Side-chain changes in an antibody Fv against yeast PCF11

The target was Saccharomyces cerevisiae PCF11: MDHDTEVIVKDFNSILEELTFNSRPIITTLTKLAEENISCAQYFVDAIESRIEKCMPKQKLYAFYALDSICKNVGSPYTIYFSRNLFNLYKRTYLLVDNTTRTKLINMFKLWLNPNDTGLPLFEGSALEKIEQFLIKASAAALE

The starting Fv, numbered sequentially along each chain, was: VH: EVQLQQSGAELVKAGASVKLSCPASGLNFDDRSFHWVKQRPEQGLEWIGRILPSDGNTKFDPKFQGKATITADTSSNTAYLQLSSLTSEDTAVYYCARIADFGLGYWGQGTTLTVSS VL: DIQMTQSSSSFSVSLGDRVTITCKATEDISNKLAWYQQKPGSAPRLLISGATSLQTGVPSRFSGSGSGKDYTLSITSLQTEDVATYYCQQANKLPLTFGGGTKLEIK

Predicted structure:
């Protein structure tokens, strides 16, 4: 990692650590950094995935909002890179968070399937199919 | 191998209706949208609409509301486009397409519709 | 409706050239932009989705760039098989709309 890349990624991580509440300004800043620094895309994806895994359950949703904003507003390559681990991240988070947060994760997923009614999903279909099957099973188990 | 094998060319009189078919194979029919695209001779591409086969939900370009009907039959893995009250403006090639990743990645060969007076 | 404008309807090009095709949207489409190649008598072929994502099997000489309203398809080292009409399409909101097409012709 060269010096310029290291500085940019360090700044991104510092801003990401401040995302301890639902902050539109912080999410917008992360999204703009992601858009302006496509060459750092894999590092930013790694940072957000690490944040989702390591932060407190109450804060995981906000890191997912950053993931969502970057994918919706910047798109490629983030939609491709995030698709690789999306199912595991989503499932692990869903199992750790409360019902209010689970509802918000489900609503976010529904928008990923069919953003703006276009019929063109936000992420790779294999990742979305796995999430859908998981949610069907999780919903069935909750009713029993 | 994914195949969208569209029905053959149609010659139909003005005022009639026609139903074009798009049997699909080599993919999970229910999990992605199907789209229909019109191309008149020497013209560009026009999006007609799309269907989500899992629940039958459709959306159309307003220009095709009342002209086009899109359906899907999950038992035969076939998408359909029906065009009503045909005029010479409906003479075109009609493509069915299926999403792959983030765009229309699978296309049928097209069905030529000619509307005669 | 979002209208898509391709500024040139045709280019005369030579083999080996770098070719740049532009596409402008009437509003920000958040990189929800696809590029298609169409040869006479054939269906369109998806080349690029999400403005920059190259589809499997598409030669690496094709690339996409841009953001907001302004998008570009580039072909480096043009080959004979690249002679075709190229369409952009926005996928941000309904109705999905195509540009008018840009036809490449060999000099």
């Amino acid at each position: 990692m060269d010096h310029d890349t290291e500085v940019i990624v360090k700044d991104f991580n510092s801003i990401l650590e401040e995302l301890t509440f639902n902050s539109r300004p912080i999410i917008t800043t992360l999204t703009k950094l992601a858009e302006e620094n496509i060459s750092c895309a894999q590092y930013f994806v790694d940072a957000i995935e690490s944040r989702i895994e390591k932060c407190m359950p109450k804060q995981k949703l906000y890191a997912f909002y950053a993931l969502d904003s970057i994918c919706k507003n910047v798109g490629s390559p983030y939609t491709i890179y995030f698709s690789r681990n999306l199912f595991n991240l989503y499932k692990r988070t869903y199992l750790l968070v409360d019902n209010t947060t689970r509802t918000k994760l489900i609503n976010m997923f529904k928008l990923w399937l069919n953003p703006n009614d276009t019929g063109l999903p936000l992420f790779e279909g294999s990742a979305l199919e796995k999430i859908e099957q998981f949610l069907i099973k999780a919903s069935a188990a909750a009713l029993e | 191998e994914v195949q969208l094998q569209q029905s053959g060319a149609e010659l139909v009189k003005a005022g009639a209706s026609v139903k074009l078919s798009c049997p699909a194979s080599g993919l999970n029919f229910d999990d992605r949208s199907f789209h229909w695209v019109k191309q008149r001779p020497e013209q560009g591409l026009e999006w007609i609409g799309r269907i989500l086969p899992s629940d039958g939900n459709t959306k159309f370009d307003p220009k095709f509301q009342g002209k086009a009907t899109i359906t899907a039959d999950t038992s035969s893995n076939t998408a359909y486009l029906q065009l009503s009250s045909l005029t010479s403006e409906d003479t075109a090639v009609y493509y069915c397409a299926r999403i792959a990743d983030f765009g229309l990645g699978y296309w049928g060969q097209g069905t030529t519709l000619t509307v005669s007076s | 409706d979002i209208q898509m404008t391709q500024s040139s309807s045709s280019f005369s090009v030579s083999l080996g050239d770098r070719v740049t095709i532009t596409c402008k949207a009437t509003e920000d489409i958040s990189n929800k932009l696809a590029w298609y190649q169409q040869k006479p008598g054939s269906a369109p072929r998806l080349l690029i989705s999400g403005a920059t994502s190259l589809q499997t099997g598409v030669p690496s000489r094709f690339s996409g760039s841009g953001s907001g309203k302004d998008y570009t398809l580039s072909i480096t080292s043009l080959q004979t098989e690249d002679v075709a009409t190229y369409y952009c399409q926005q996928a941000n909101k309904l109705p999905l709309t195509f540009g008018g097409g840009t036809k490449l012709e060999i000099k």

Nothing was measured, and all structures and outcomes here are computational predictions.

The first mutant combined R to Q at heavy-chain position 32 with L to F at heavy-chain position 52. Predicted binding with this pair improved. Heavy-chain L52 had only grazed target N114 and G119, whereas the broader phenylalanine ring packed against both. Heavy-chain Q32 made less contact with target G125 than the arginine had, and heavy-chain I99 lost its packing against target P121. The ring was a plausible source of the gain, but neither change was tested alone. Both went into the current lead.

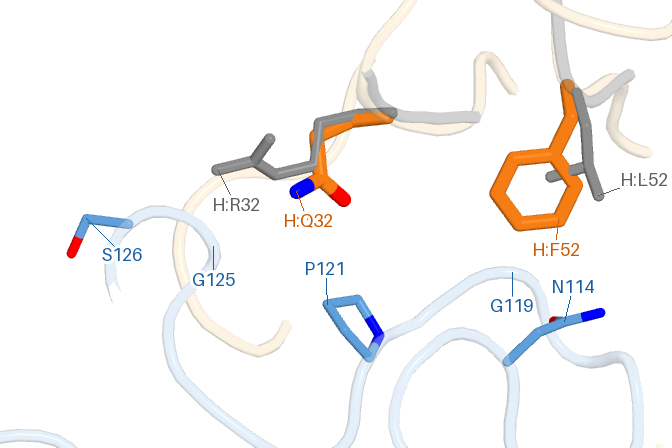
Heavy-chain R to Q at position 32 and L to F at position 52 near target N114, G119 and G125, with old side chains gray, new ones orange and target residues blue. Dashes in these pictures mark polar contacts in a single prediction; the text counts only contacts that most of the models share.

Next came R to G at heavy-chain position 50. Binding after this change was predicted to be far weaker. The arginine had hydrogen-bonded to the backbone of target D117, and glycine has no side chain to span that gap. No reliable complex emerged.

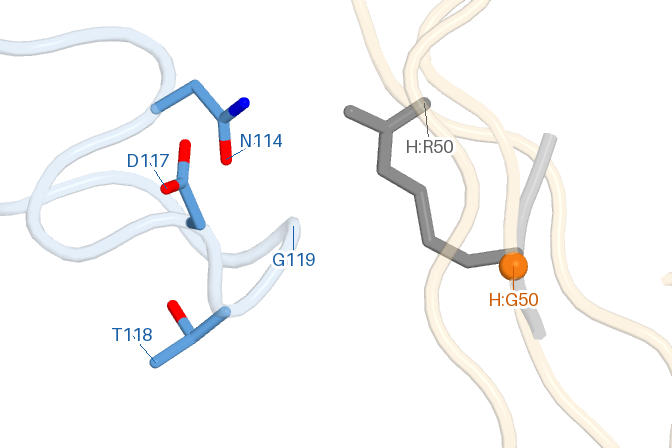
R to G at heavy-chain position 50, with target N114, D117, T118 and G119.

Another mutant paired S to P at heavy-chain position 33 with S to G at heavy-chain position 54. Its modelled affinity probably stayed level with the current lead, which was kept. Proline still lay against target G119 but lacked serine's hydrogen bond to that backbone. Heavy-chain H35 formed one instead, perhaps compensating. Position 54 made no consistent contact either way.

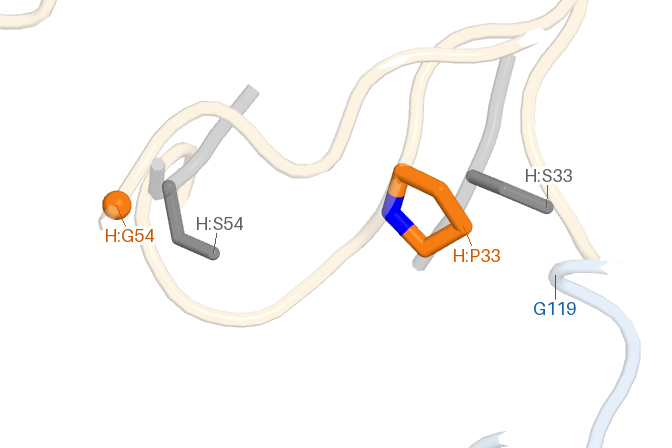
Heavy-chain S to P at position 33 and S to G at position 54, with target G119.

With D to E at heavy-chain position 31, predicted binding held. Both side chains put a negative charge near target E129, so the extra carbon presumably left any repulsion in place. The change was not adopted.

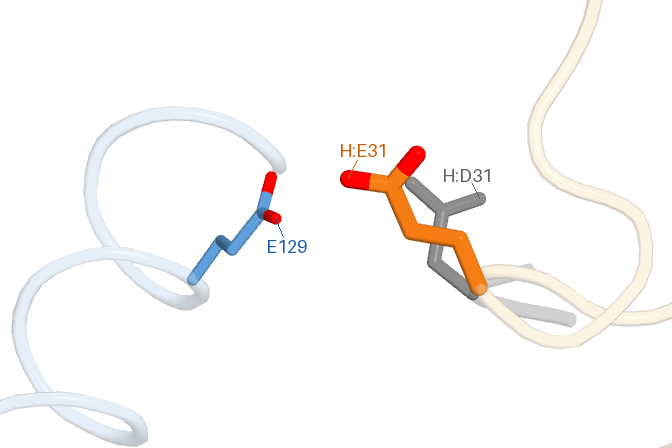
D to E at heavy-chain position 31, with target E129.

After K to Y at heavy-chain position 59, computed binding was much weaker. In the current lead, the lysine rested against target D117 and formed a salt bridge with it. Neutral tyrosine could not supply that charge pairing, which may explain why the Fv could no longer be placed with confidence.

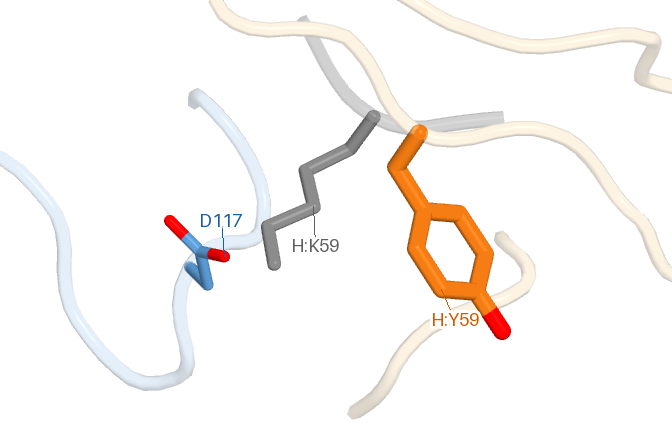
K to Y at heavy-chain position 59, with target D117.

I to L at heavy-chain position 99 was tried with T to S at light-chain position 52. This mutant's predicted affinity probably sank below that of the current lead. The leucine kept contact with target L120 and added P121, while the serine preserved the hydrogen bond to target S76. These contacts did not explain the decline.

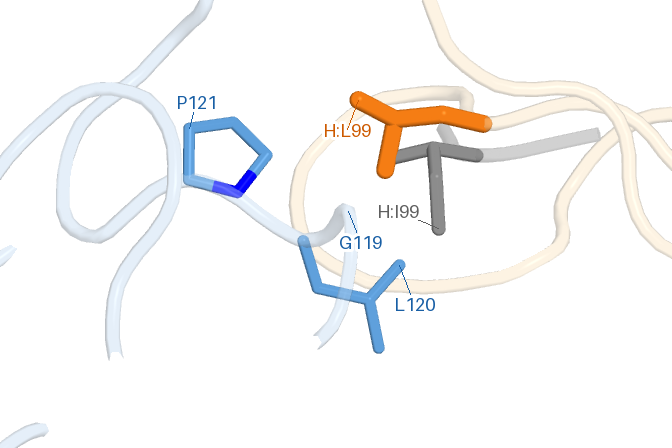
I to L at heavy-chain position 99, with target G119, L120 and P121.

With R to T at heavy-chain position 50, modelled binding worsened sharply, and no dependable pose was found. Threonine can donate a hydrogen bond, but it was probably too short to reach the backbone of target D117 as arginine had. It also offered no positive charge beside that acidic residue.

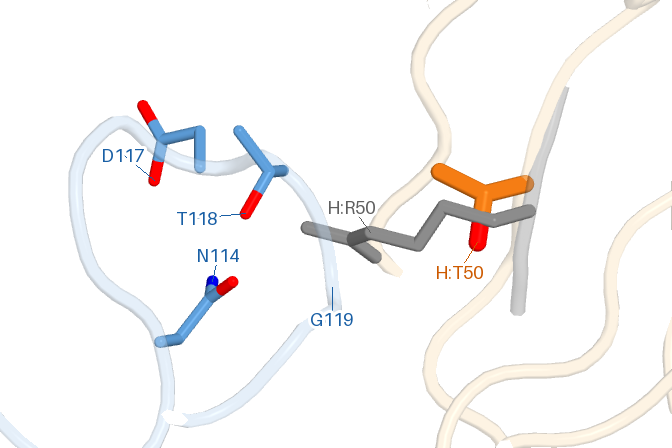
R to T at heavy-chain position 50, with target N114, D117, T118 and G119.

Binding after S to Y at heavy-chain position 33 was predicted to be far weaker. Tyrosine traded serine's hydrogen bond to the target G119 backbone for one to N114, and packed against both residues. Meanwhile, heavy-chain F52 lost its packing on the same pair. The two rings apparently competed for one patch, and contacts gained elsewhere did not make up the difference.

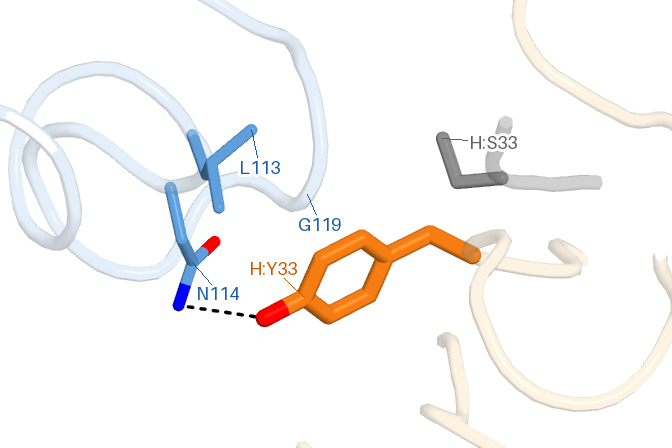
S to Y at heavy-chain position 33, with target L113, N114 and G119.

The next mutant carried S to A at heavy-chain position 33 and F to Y at heavy-chain position 102. Its computed affinity probably fell far below that of the current lead. Alanine still touched target G119 but lost the hydrogen bond. Tyrosine kept phenylalanine's packing against target L122, F123 and E124, and added hydrogen bonds to target S83 and the E124 backbone. New hydrogen bonds do not always repay the cost of stripping water from a hydroxyl, though either change could have caused the drop.

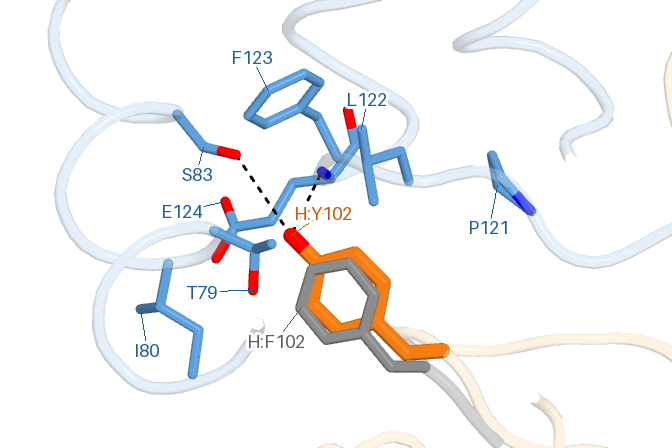
F to Y at heavy-chain position 102, with target S83, L122, F123 and E124.

Predicted binding with K to E at light-chain position 32 worsened. Lysine had donated a hydrogen bond to the backbone of target K72, whereas glutamate, which normally cannot donate one, only brushed target L122. At target S76, a bond from light-chain S53 gave way to one from light-chain N31. Losing the lysine donor was a likely cause.

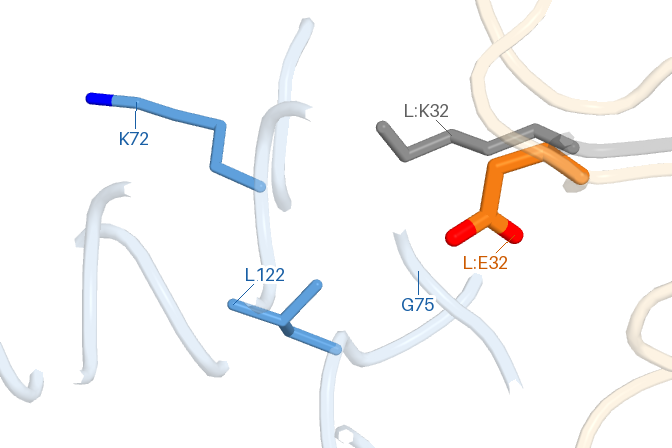
K to E at light-chain position 32, with target K72, G75 and L122.

After R to L at heavy-chain position 50 and G to L at light-chain position 50, modelled binding was much weaker, with no trustworthy pose. The glycine had only skimmed target S76, and leucine may have crowded it. However, the earlier single changes suggested that losing the arginine and its bond to target D117 was damaging enough.

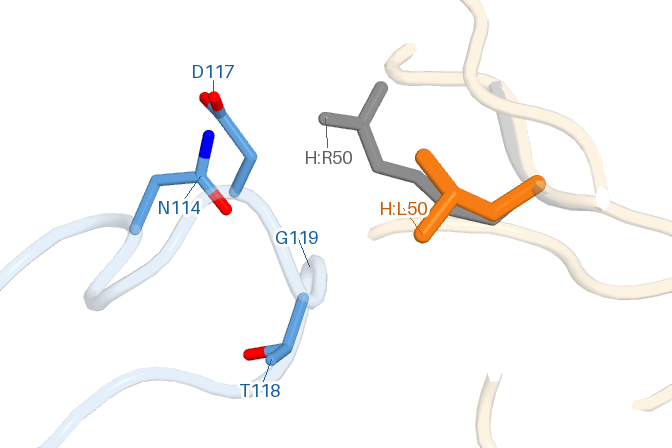
R to L at heavy-chain position 50, laid onto the earlier design's pose, with target N114, D117, T118 and G119.

D to Q at heavy-chain position 101 came with K to R at light-chain position 93. The mutant's expected affinity probably matched that of the current lead, and neither change was kept. Glutamine lost a faint contact with target P121, and arginine grazed target T118 just as lysine had. Neither position appeared to contribute much in this background.

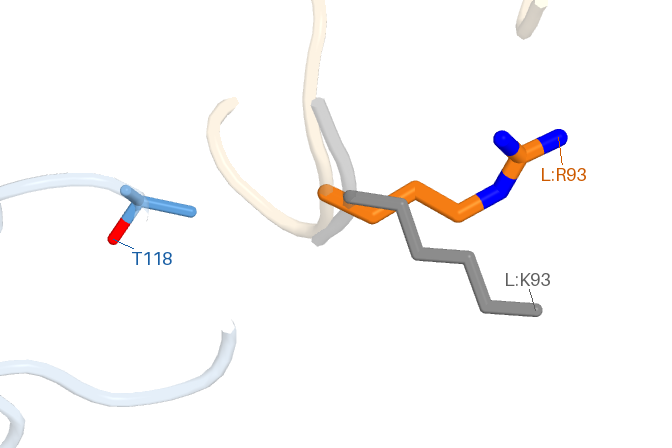
K to R at light-chain position 93, with target T118.

With F to S at heavy-chain position 52 and N to Y at light-chain position 92, predicted binding worsened greatly and the pose became uncertain. Serine removed the ring covering target N114 and G119. Light-chain N92 had bonded to target N116 through its own backbone, which tyrosine could do in principle, although its bulk may have interfered. The two effects could not be separated.

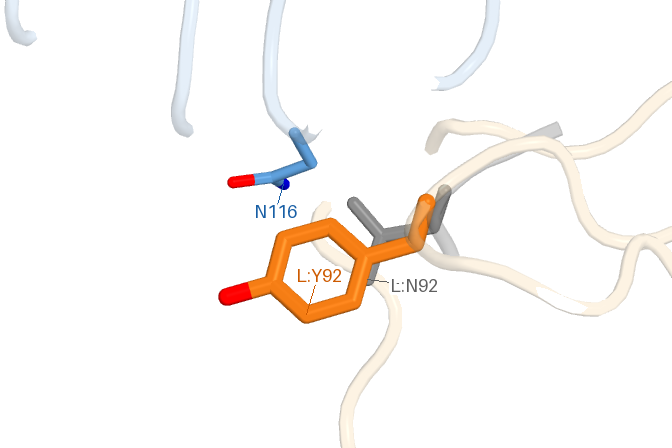
N to Y at light-chain position 92, with target N116.

After F to G at heavy-chain position 52 and L to W at light-chain position 96, computed binding was far weaker, again without a reliable complex. The heavy-chain ring was gone, and tryptophan may have been too large for the place where leucine met target T118. Either could have been responsible.

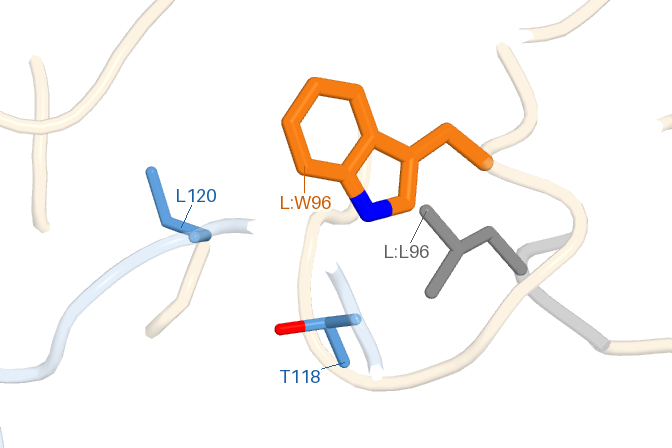
L to W at light-chain position 96, with target T118 and L120.

Another mutant joined G to A at light-chain position 50 with L to V at light-chain position 94. Its predicted affinity probably rose above that of the current lead. Where glycine had made scant contact, the alanine backbone hydrogen-bonded to target S76. Light-chain N31 gained a bond to the backbone of that serine, while light-chain T52 and S53 lost their bonds to the residue. The shorter valine stayed against target T118 but let go of D117. The rearranged bonding may have seated the light chain better, but neither change was isolated. Both were carried forward.

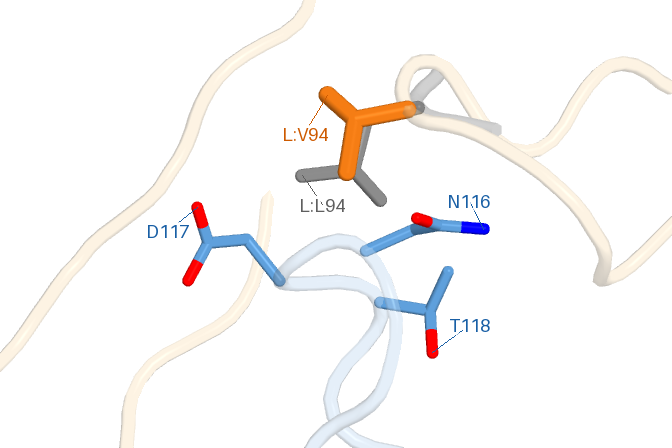
L to V at light-chain position 94, with target N116, D117 and T118.

With Q to R at heavy-chain position 32, modelled binding improved, and the change was kept. Glutamine had no stable contact, whereas arginine hydrogen-bonded to the target G125 backbone and formed a salt bridge with target E129. Heavy-chain D101 also gained packing against target E124 and a bond to the G125 backbone. In the starting Fv, the same arginine had merely rested on G125, so its value seemed to depend on the other changes.

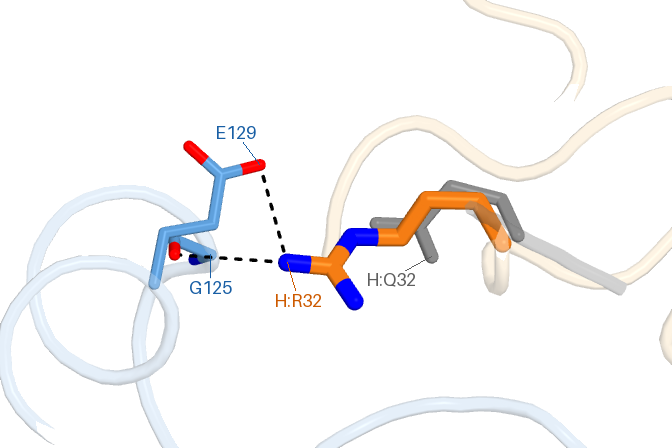
Q to R at heavy-chain position 32, with target G125 and E129.

That mutant was the best overall, with a confidently modelled interface and far better predicted binding than the start. Its net differences were heavy-chain F52 and light-chain A50 and V94.

Its sequence was: VH: EVQLQQSGAELVKAGASVKLSCPASGLNFDDRSFHWVKQRPEQGLEWIGRIFPSDGNTKFDPKFQGKATITADTSSNTAYLQLSSLTSEDTAVYYCARIADFGLGYWGQGTTLTVSS VL: DIQMTQSSSSFSVSLGDRVTITCKATEDISNKLAWYQQKPGSAPRLLISAATSLQTGVPSRFSGSGSGKDYTLSITSLQTEDVATYYCQQANKVPLTFGGGTKLEIK

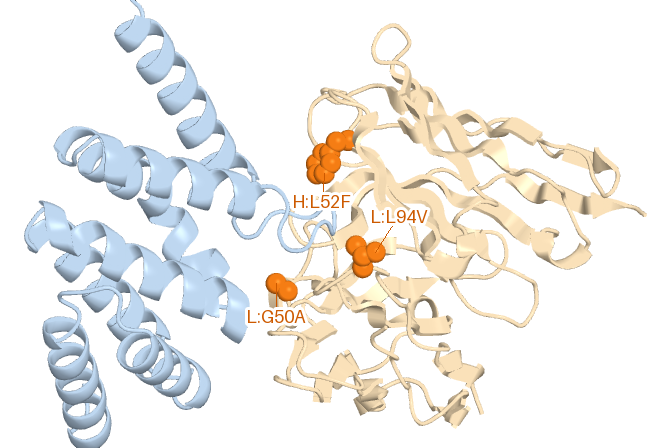
The final complex, with the target pale blue, the Fv pale orange and side chains differing from the start as orange spheres.

Overall, the predictions favored a close fit along the target loop from N114 to E124. Target D117 was best served by long, positive side chains, and heavy-chain R50 and K59 both formed salt bridges with it in the final model. The patch at target N114 and G119 suited an aromatic at heavy-chain position 52 beside a small residue at heavy-chain position 33. Nonpolar heavy-chain I99 and F102 covered target L120 and L122 through E124, while light-chain V94 and L96 covered target T118. Beyond that loop, the predictions favored heavy-chain R32 near target E129, a donor such as light-chain K32 for the target K72 backbone, and a small residue at light-chain position 50 beside target S76. They argued against removing those positive charges, crowding heavy-chain position 33, or assuming that added contacts always improve predicted binding.